The starting design is a 74-residue minibinder that rests mainly its third and fourth helices against a DUF4303 domain-containing protein from Bacteroidota. All structures and binding outcomes here are a computer model's predictions, with nothing measured.

Target sequence: MSPELQPLGEAIFEATQKAFLKLFENGEHYYYCVLLTTGEALPPCIAAWSVEALERLVNERSIPEEEIPYYKYSFADSPYYAFGYEEYFRQVKQLFEERDSLMDYNNEEQWDKEYNLRLAAMVYAMKKLDETGIFALNQVREQVYINVELMPPDDTDIERALYFNKAENIEEWLGIFG

Starting design: MSEELREFRRGFLEAARELSGDEEFLRELEEVVDILIDYKEGKKLSKEQRRAVARFQAENFDAFLELFKELRRR

The two are predicted to dock like this:
Amino acid sequence: MSPELQPLGEAIFEATQKAFLKLFENGEHYYYCVLLTTGEALPPCIAAWSVEALERLVNERSIPEEEIPYYKYSFADSPYYAFGYEEYFRQVKQLFEERDSLMDYNNEEQWDKEYNLRLAAMVYAMKKLDETGIFALNQVREQVYINVELMPPDDTDIERALYFNKAENIEEWLGIFG
Amino acid sequence: MSEELREFRRGFLEAARELSGDEEFLRELEEVVDILIDYKEGKKLSKEQRRAVARFQAENFDAFLELFKELRRR
Repeated sequence: MSPELQPLGEAIFEATQKAFLKLFENGEHYYYCVLLTTGEALPPCIAAWSVEALERLVNERSIPEEEIPYYKYSFADSPYYAFGYEEYFRQVKQLFEERDSLMDYNNEEQWDKEYNLRLAAMVYAMKKLDETGIFALNQVREQVYINVELMPPDDTDIERALYFNKAENIEEWLGIFG
Repeated sequence: MSEELREFRRGFLEAARELSGDEEFLRELEEVVDILIDYKEGKKLSKEQRRAVARFQAENFDAFLELFKELRRR
């Protein structure tokens, strides 16, 4: 791992771990756990869905059964969107801000290099986090889709989904997004 | 663009103009609305379009989130 990537990846890992551990204290059963970023690789936040949170949303809004899939993997509709961002991601935000000049719009090669470095750091962090067993705390790991997602998603989201998860365990997600 | 999306676009931008006098924000919002409608219609976004959305997100994330949620329902 490059010397530039490791400090960023470790900071993202630590922030993400704290946020998910805090969220998971509610004992709910999660099926969707992601880091979210943008097409400029801005400082990421987490999002998640639990079975219980989805059931509450469906009941509170009287969502018809045929519309439930539109919510099931939607970061935008999640009550846990950006959970813990202000509490745990301050260091990550500062590290990204210190690198702002490297997102150089006058040098496309440098811009692409910095963008790819930031995405790689997020992927490293989520992979390292998965290896701790955190996504198996409240449920079996095979029931959880994890990823690093762009807002809005593109084809690279699918590639990363298959990096983090066995395809047979995320067939529903693939059917919606693949 | 479908008639439903055309009507959504008109109504969303009209509401935004009633809430804001910031001409730069409104210009950027109109651009992002058009980009996200293309996205909703299944078109791949160019790098430049994704950068435009991301810049808007950085300063106007709540507006982006509301727009994205409303488009998913269409």

The binder's helix 3 brings basic side chains to an acidic region formed by target E40, E108 and D112. Helix 4 lays nonpolar side chains across target F75, A76, Y81 and M151, then ends in basic residues near target D77. Helix 2 reaches a pair of target prolines, P152 and P153.

Q: On binder helix 4, F64 rests on target M151 and L65 on target A76. What happens with the substitutions F64I and L65A?

A: Computed binding goes down sharply, and the starting design stays. The model cannot place this variant reliably, so there are no new contacts to read. Shrinking two neighbouring side chains probably leaves the nonpolar patch underfilled.

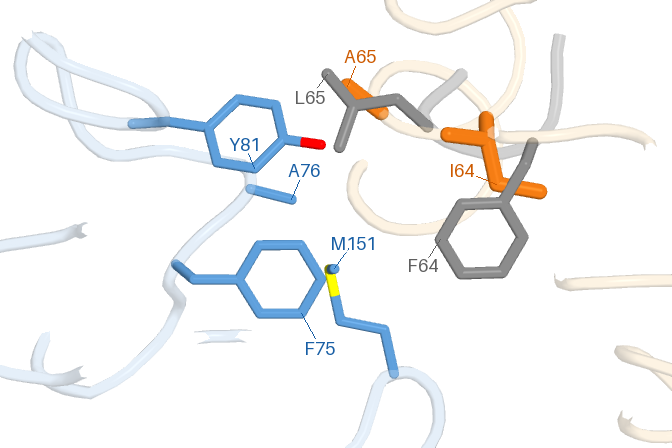
Binder F64I and L65A are shown with old side chains in gray, new ones in orange, and target F75, A76, Y81 and M151 in blue. Only one of the repeated predictions is pictured each time, with dashes for its possible hydrogen bonds; the text follows the consensus of the predictions, so the two can differ.

Q: Binder Y39 lies on the target's proline pair and hydrogen-bonds to the P153 backbone, while binder K69 touches target A76 and D77. How do Y39W and K69R fare?

A: The variant comes out ahead in the prediction, and both substitutions carry forward. W39 keeps the tyrosine's contacts, while R69 adds a hydrogen bond to the target's A76 backbone and a salt bridge with D77. A broader ring may suit the prolines, and arginine offers more hydrogen-bond donors, but their contributions cannot be separated.

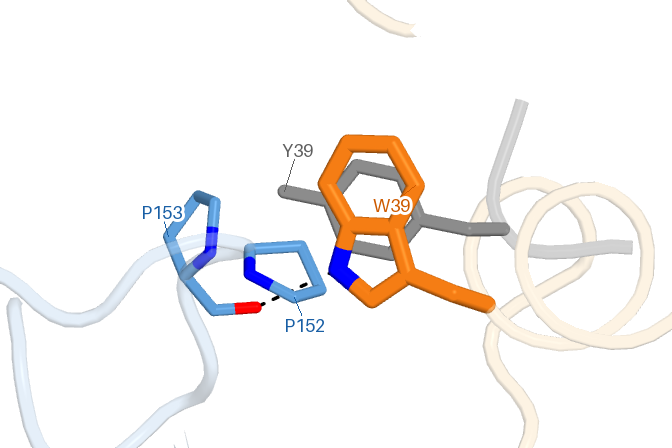
Binder Y39W is shown beside target P152 and P153.

Q: What if R69E reverses the charge of the binder arginine now bonded to target A76 and D77?

A: The result is a much poorer predicted binder than the best design so far, so R69 stays. The glutamate hydrogen-bonds to target S74 but sits close to the negative D77. Repulsion in place of a salt bridge is the likely cost.

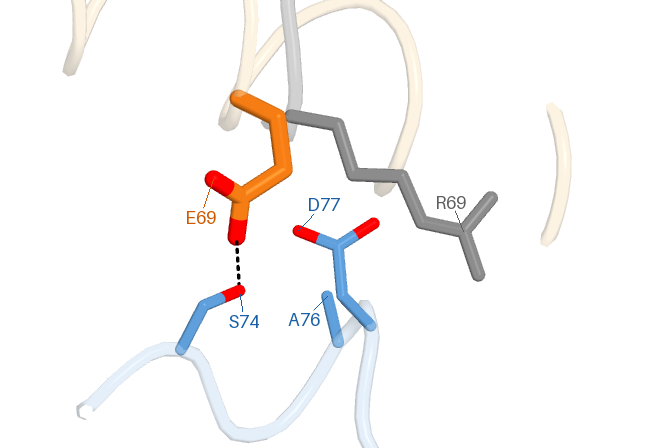
Binder R69E appears with target S74, A76 and D77.

Q: At the end of helix 4, binder R72 touches target S74 and F177. Binder R73 touches target Y70, hydrogen-bonds to Y71 and forms a salt bridge with D77. What do R72A and R73Y do?

A: The variant is inferior by the score and is set aside. A72 has no lasting contact, and the new tyrosine takes over target S74 and F177. Losing the arginine's polar bonds may explain the drop.

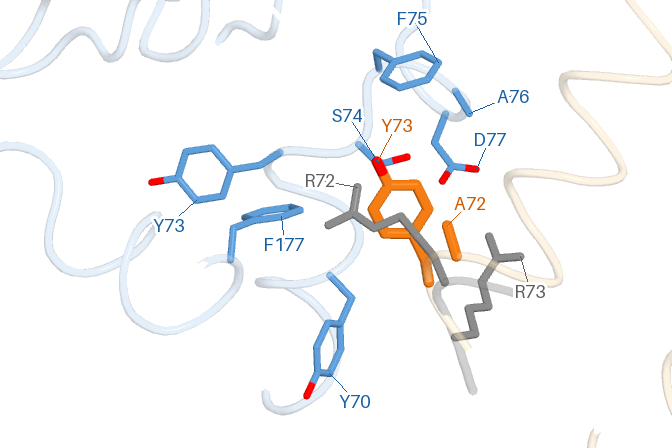
Binder R72A and R73Y are drawn with target residues including Y70, S74, D77 and F177.

Q: Binder F61, on helix 4, sits against target Y81 and M151. How does the smaller, polar side chain of F61N do?

A: Computed binding goes up, and N61 joins the best design so far. It gives up target M151 but still touches Y81 and now hydrogen-bonds to it. An amide can pair with a tyrosine hydroxyl as phenylalanine cannot, which plausibly accounts for the gain.

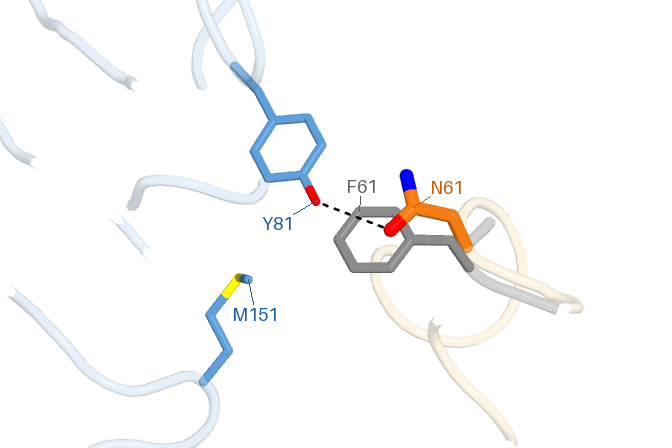
Binder F61N is shown with target Y81 and M151.

Q: Binder K47, on helix 3, touches target W111 and forms salt bridges with E108 and D112. Binder R69 still bonds to target A76 and D77. What follows from K47R with R69L?

A: This variant comes out behind in the prediction and is dropped. R47 keeps both salt bridges, whereas L69 touches the same target residues without any polar bond. That makes the leucine the likelier cause, though neither substitution is tested alone.

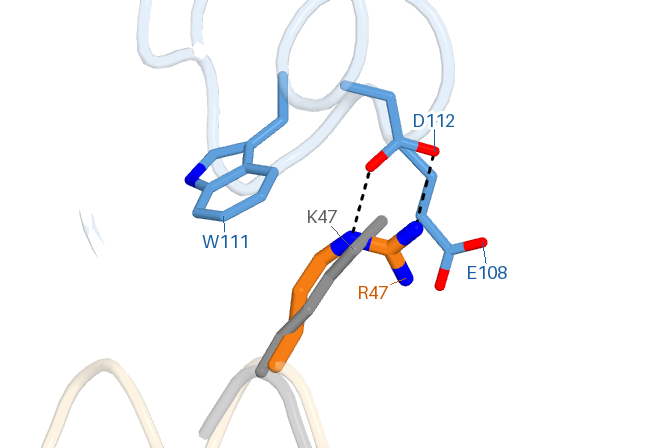
Binder K47R appears beside target E108, W111 and D112.

Q: Binder L65 now touches target F75, A76 and Y81. Binder R73 bonds to target Y71 and D77 but lies near the target's positive R61. How do L65I and R73W compare?

A: They make a poorer predicted binder, and neither is kept. I65 has the same partners as leucine, while W73 lies on target E67, Y70 and Y71. The lost polar bonds may outweigh relief from repulsion, and isoleucine's branching may suit the helix less well.

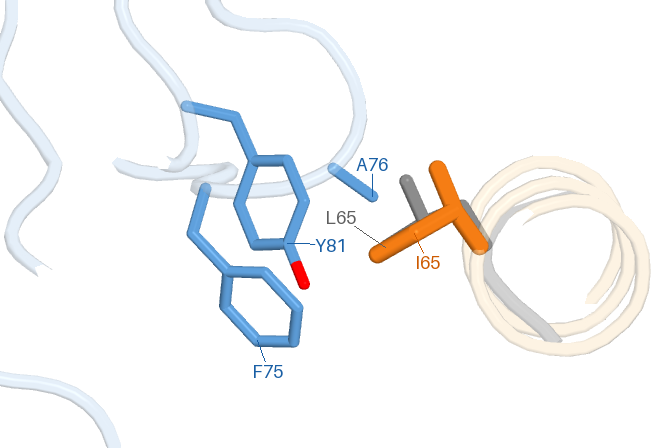
Binder L65I is drawn against target F75, A76 and Y81.

Q: On helix 3, binder R51 touches target E40 and Y105, and binder A54 touches target T38 and E40. What is the effect of R51H and A54T?

A: The pair is superior by the score and carries forward. H51 hydrogen-bonds to both target E40 and Y105, and T54 extends its reach to target L42. Better-placed polar atoms, a snugger fit, or both could be responsible.

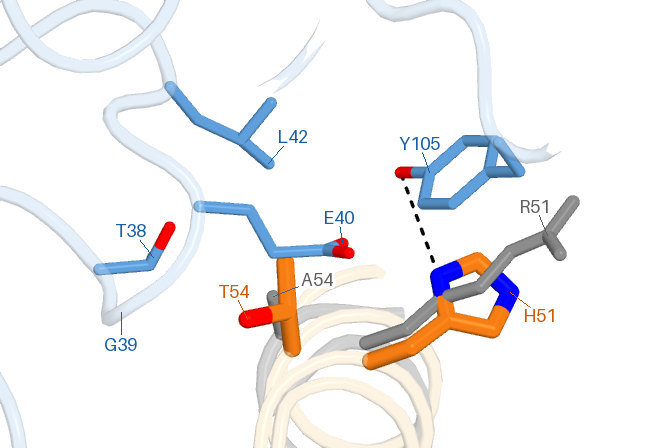
Binder R51H and A54T are shown among target T38, G39, E40, L42 and Y105.

Q: Binder V53 only grazes target P152, while its neighbour T54 meets target T38, E40 and L42. What about V53F with T54E?

A: The variant falls far behind in the prediction and is discarded. No dependable bound arrangement emerges. Glutamate may be repelled by target E40, or the two larger side chains may crowd the interface.

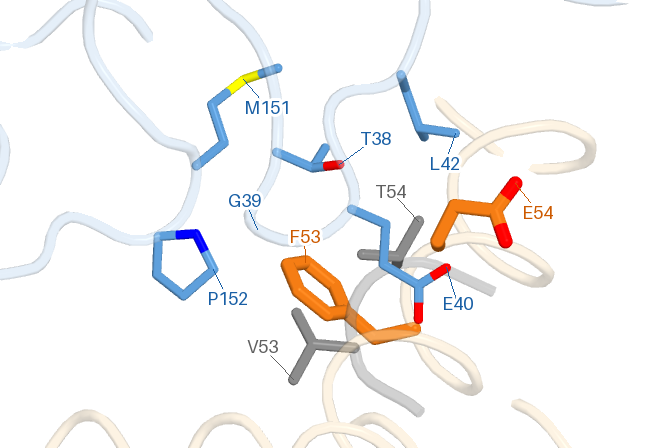
Binder V53F and T54E appear with target residues including T38, E40, L42 and P152.

Q: Binder L45, in the loop before helix 3, just brushes target P152. What does L45Y do?

A: Computed binding goes down, so L45 stays. The tyrosine makes fuller contact with the proline, which leaves the decline unexplained by the contacts.

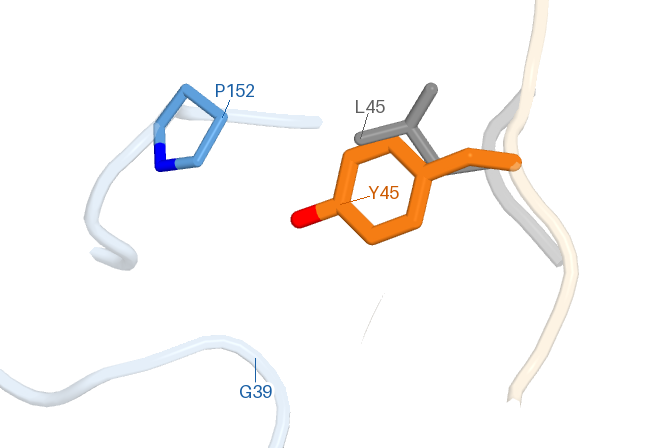
Binder L45Y is shown near target G39 and P152.

Q: Binder K47 meets target E108, W111 and D112, while binder R69 touches target D77 and hydrogen-bonds to the A76 backbone. How does K47R fare alongside R69F?

A: The variant is far inferior by the score and is not kept. R47 bonds to the target's Y105 backbone but lacks the salt bridges. F69 touches target Y71 and D77 without the hydrogen bond, and binder R73 loses its bridge to D77. Weaker charge pairing at both ends of the interface probably contributes.

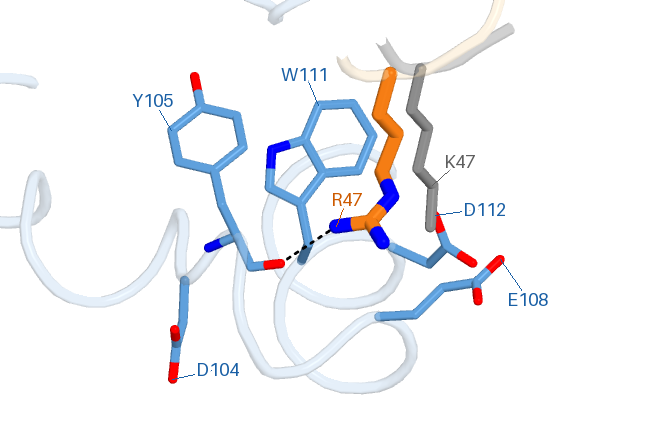
Binder K47R is drawn with target D104, Y105, E108, W111 and D112.

Q: Binder T54 sits on target T38, E40 and L42, and binder F64 on target M151. What comes of T54G and F64Y?

A: This is a poorer predicted binder, leaving the best design so far unchanged. Y64 still meets the methionine, but G54 hardly reaches the target. Glycine probably costs both contact and helix stability, although the added hydroxyl at 64 may also matter.

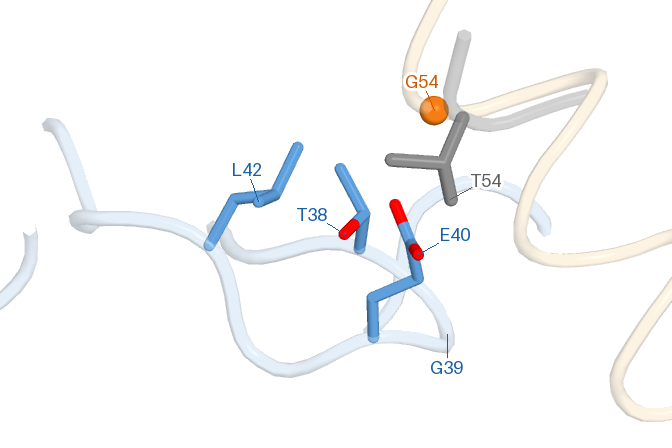
Binder T54G appears beside target T38, G39, E40 and L42.

Q: Binder L36, on helix 2, leans on target P152. How does L36M compare?

A: The two come out about level in the prediction, and L36 is retained. Methionine touches the same proline, suggesting that either nonpolar side chain can serve.

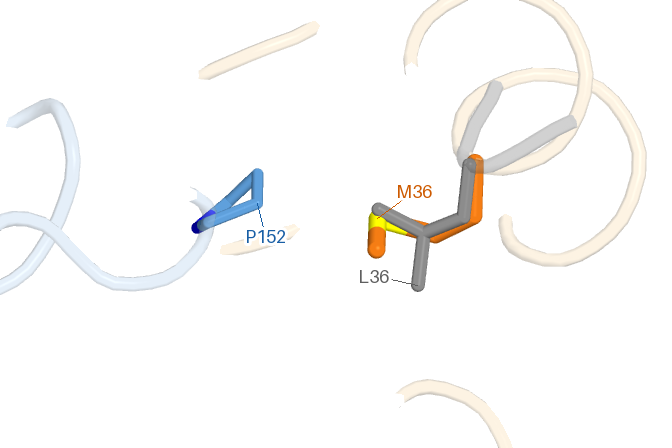
Binder L36M is shown with target P152.

Q: Binder W39 covers the target prolines and bonds to the P153 backbone, as binder R69 does to the target's A76 backbone. What happens with W39F and R69L?

A: Computed binding goes down steeply, and both are rejected. The model finds no trustworthy placement. Neither new side chain can donate a hydrogen bond, so two anchors may be weakened at once.

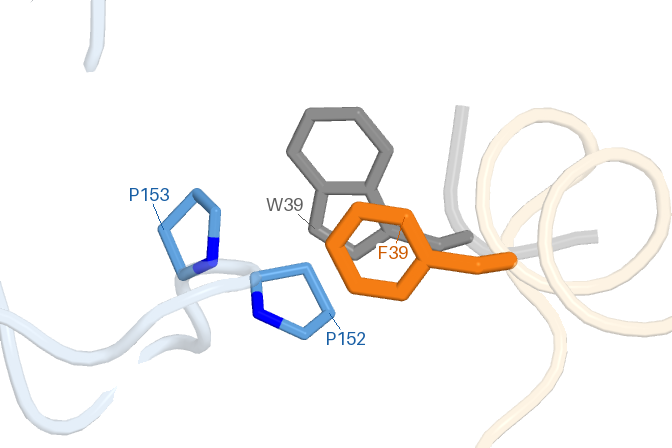
Binder W39F is drawn beside target P152 and P153.

Q: Binder R50, on helix 3, hydrogen-bonds to the backbone of target G39. What does R50V bring?

A: It is inferior by the score, so R50 remains. Valine touches the glycine without bonding to it, and that missing bond is the likely cost.

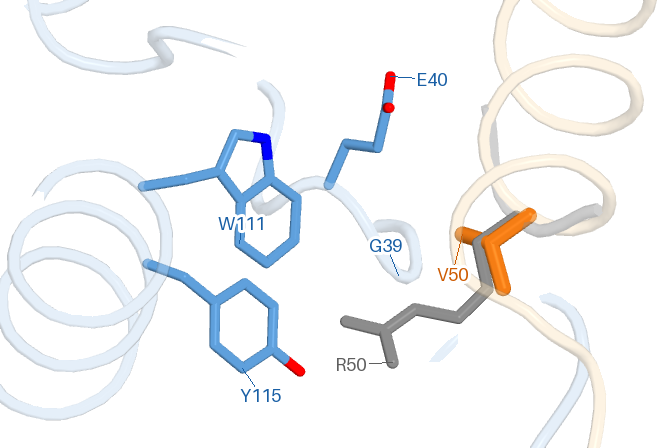
Binder R50V appears with target G39, E40, W111 and Y115.

Q: Binder L65 nestles among target F75, A76 and Y81. How does L65W fare?

A: It gives a much poorer predicted binder, and leucine stays. Tryptophan keeps those partners and adds target M151, but binder N61 loses its hydrogen bond to target Y81. The bulky ring may disturb the neighbouring fit.

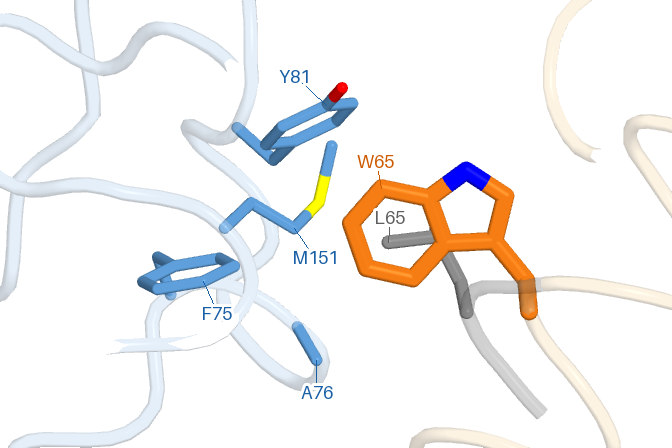
Binder L65W is shown among target F75, A76, Y81 and M151.

Q: With binder L36 on target P152 and binder R69 on target A76 and D77, what do L36T and R69L do?

A: The variant comes out far behind in the prediction and is dropped. T36 loses steady contact, L69 lacks the backbone hydrogen bond, and binder L65 leaves target F75. Both substitutions may contribute, and the result fits every other variant that replaces R69.

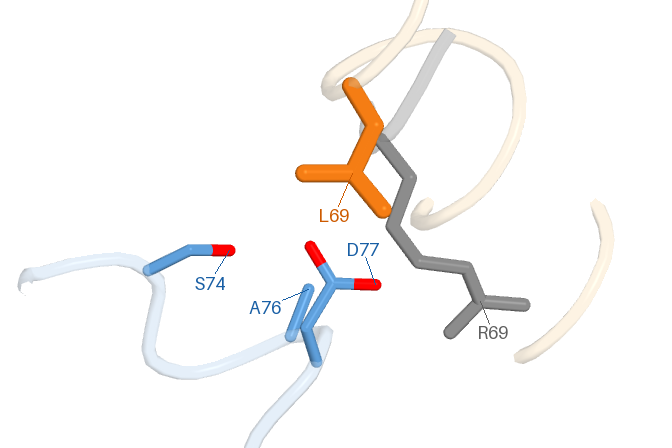
Binder R69L is drawn with target S74, A76 and D77.

The best design overall carries Y39W, R51H, A54T, F61N and K69R. It is a far better predicted binder than the start, and its interface is modelled with confidence.

Final design: MSEELREFRRGFLEAARELSGDEEFLRELEEVVDILIDWKEGKKLSKEQRHAVTRFQAENNDAFLELFRELRRR

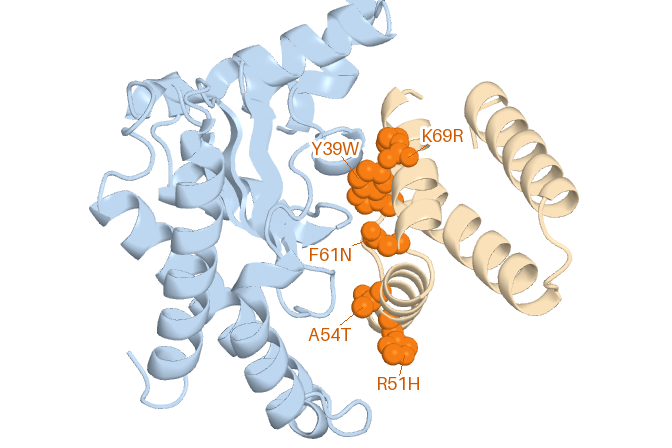
The final complex shows the target in pale blue and the binder in pale orange, with side chains that differ from the start as orange spheres.

Against this target, the predictions favor a closely fitted nonpolar centre bordered by hydrogen bonds and charge pairs. The target prolines take binder W39, with leucine or methionine at 36. Binder F64, L65 and F68 cover the patch around target F75 and M151, although F68 is never varied, and asparagine at binder 61 suits target Y81.

On binder helix 3, the favored set is K47 for target E108 and D112, R50 for the G39 backbone, H51 for E40 and Y105, and a compact T54 beside L42. Near target D77 and Y71, the predictions favor arginine at binder 69 and 73, with binder R72 reaching target F177.

They argue against acidic side chains facing target D77 and probably E40, against trading the hydrogen-bond donors at binder 39, 50 or 69 for nonpolar groups, and against tryptophan at 65 or shrinking 64 and 65 together. Several of these lessons rest on paired substitutions, but the single changes L45Y and L65W show that added contact need not raise predicted binding.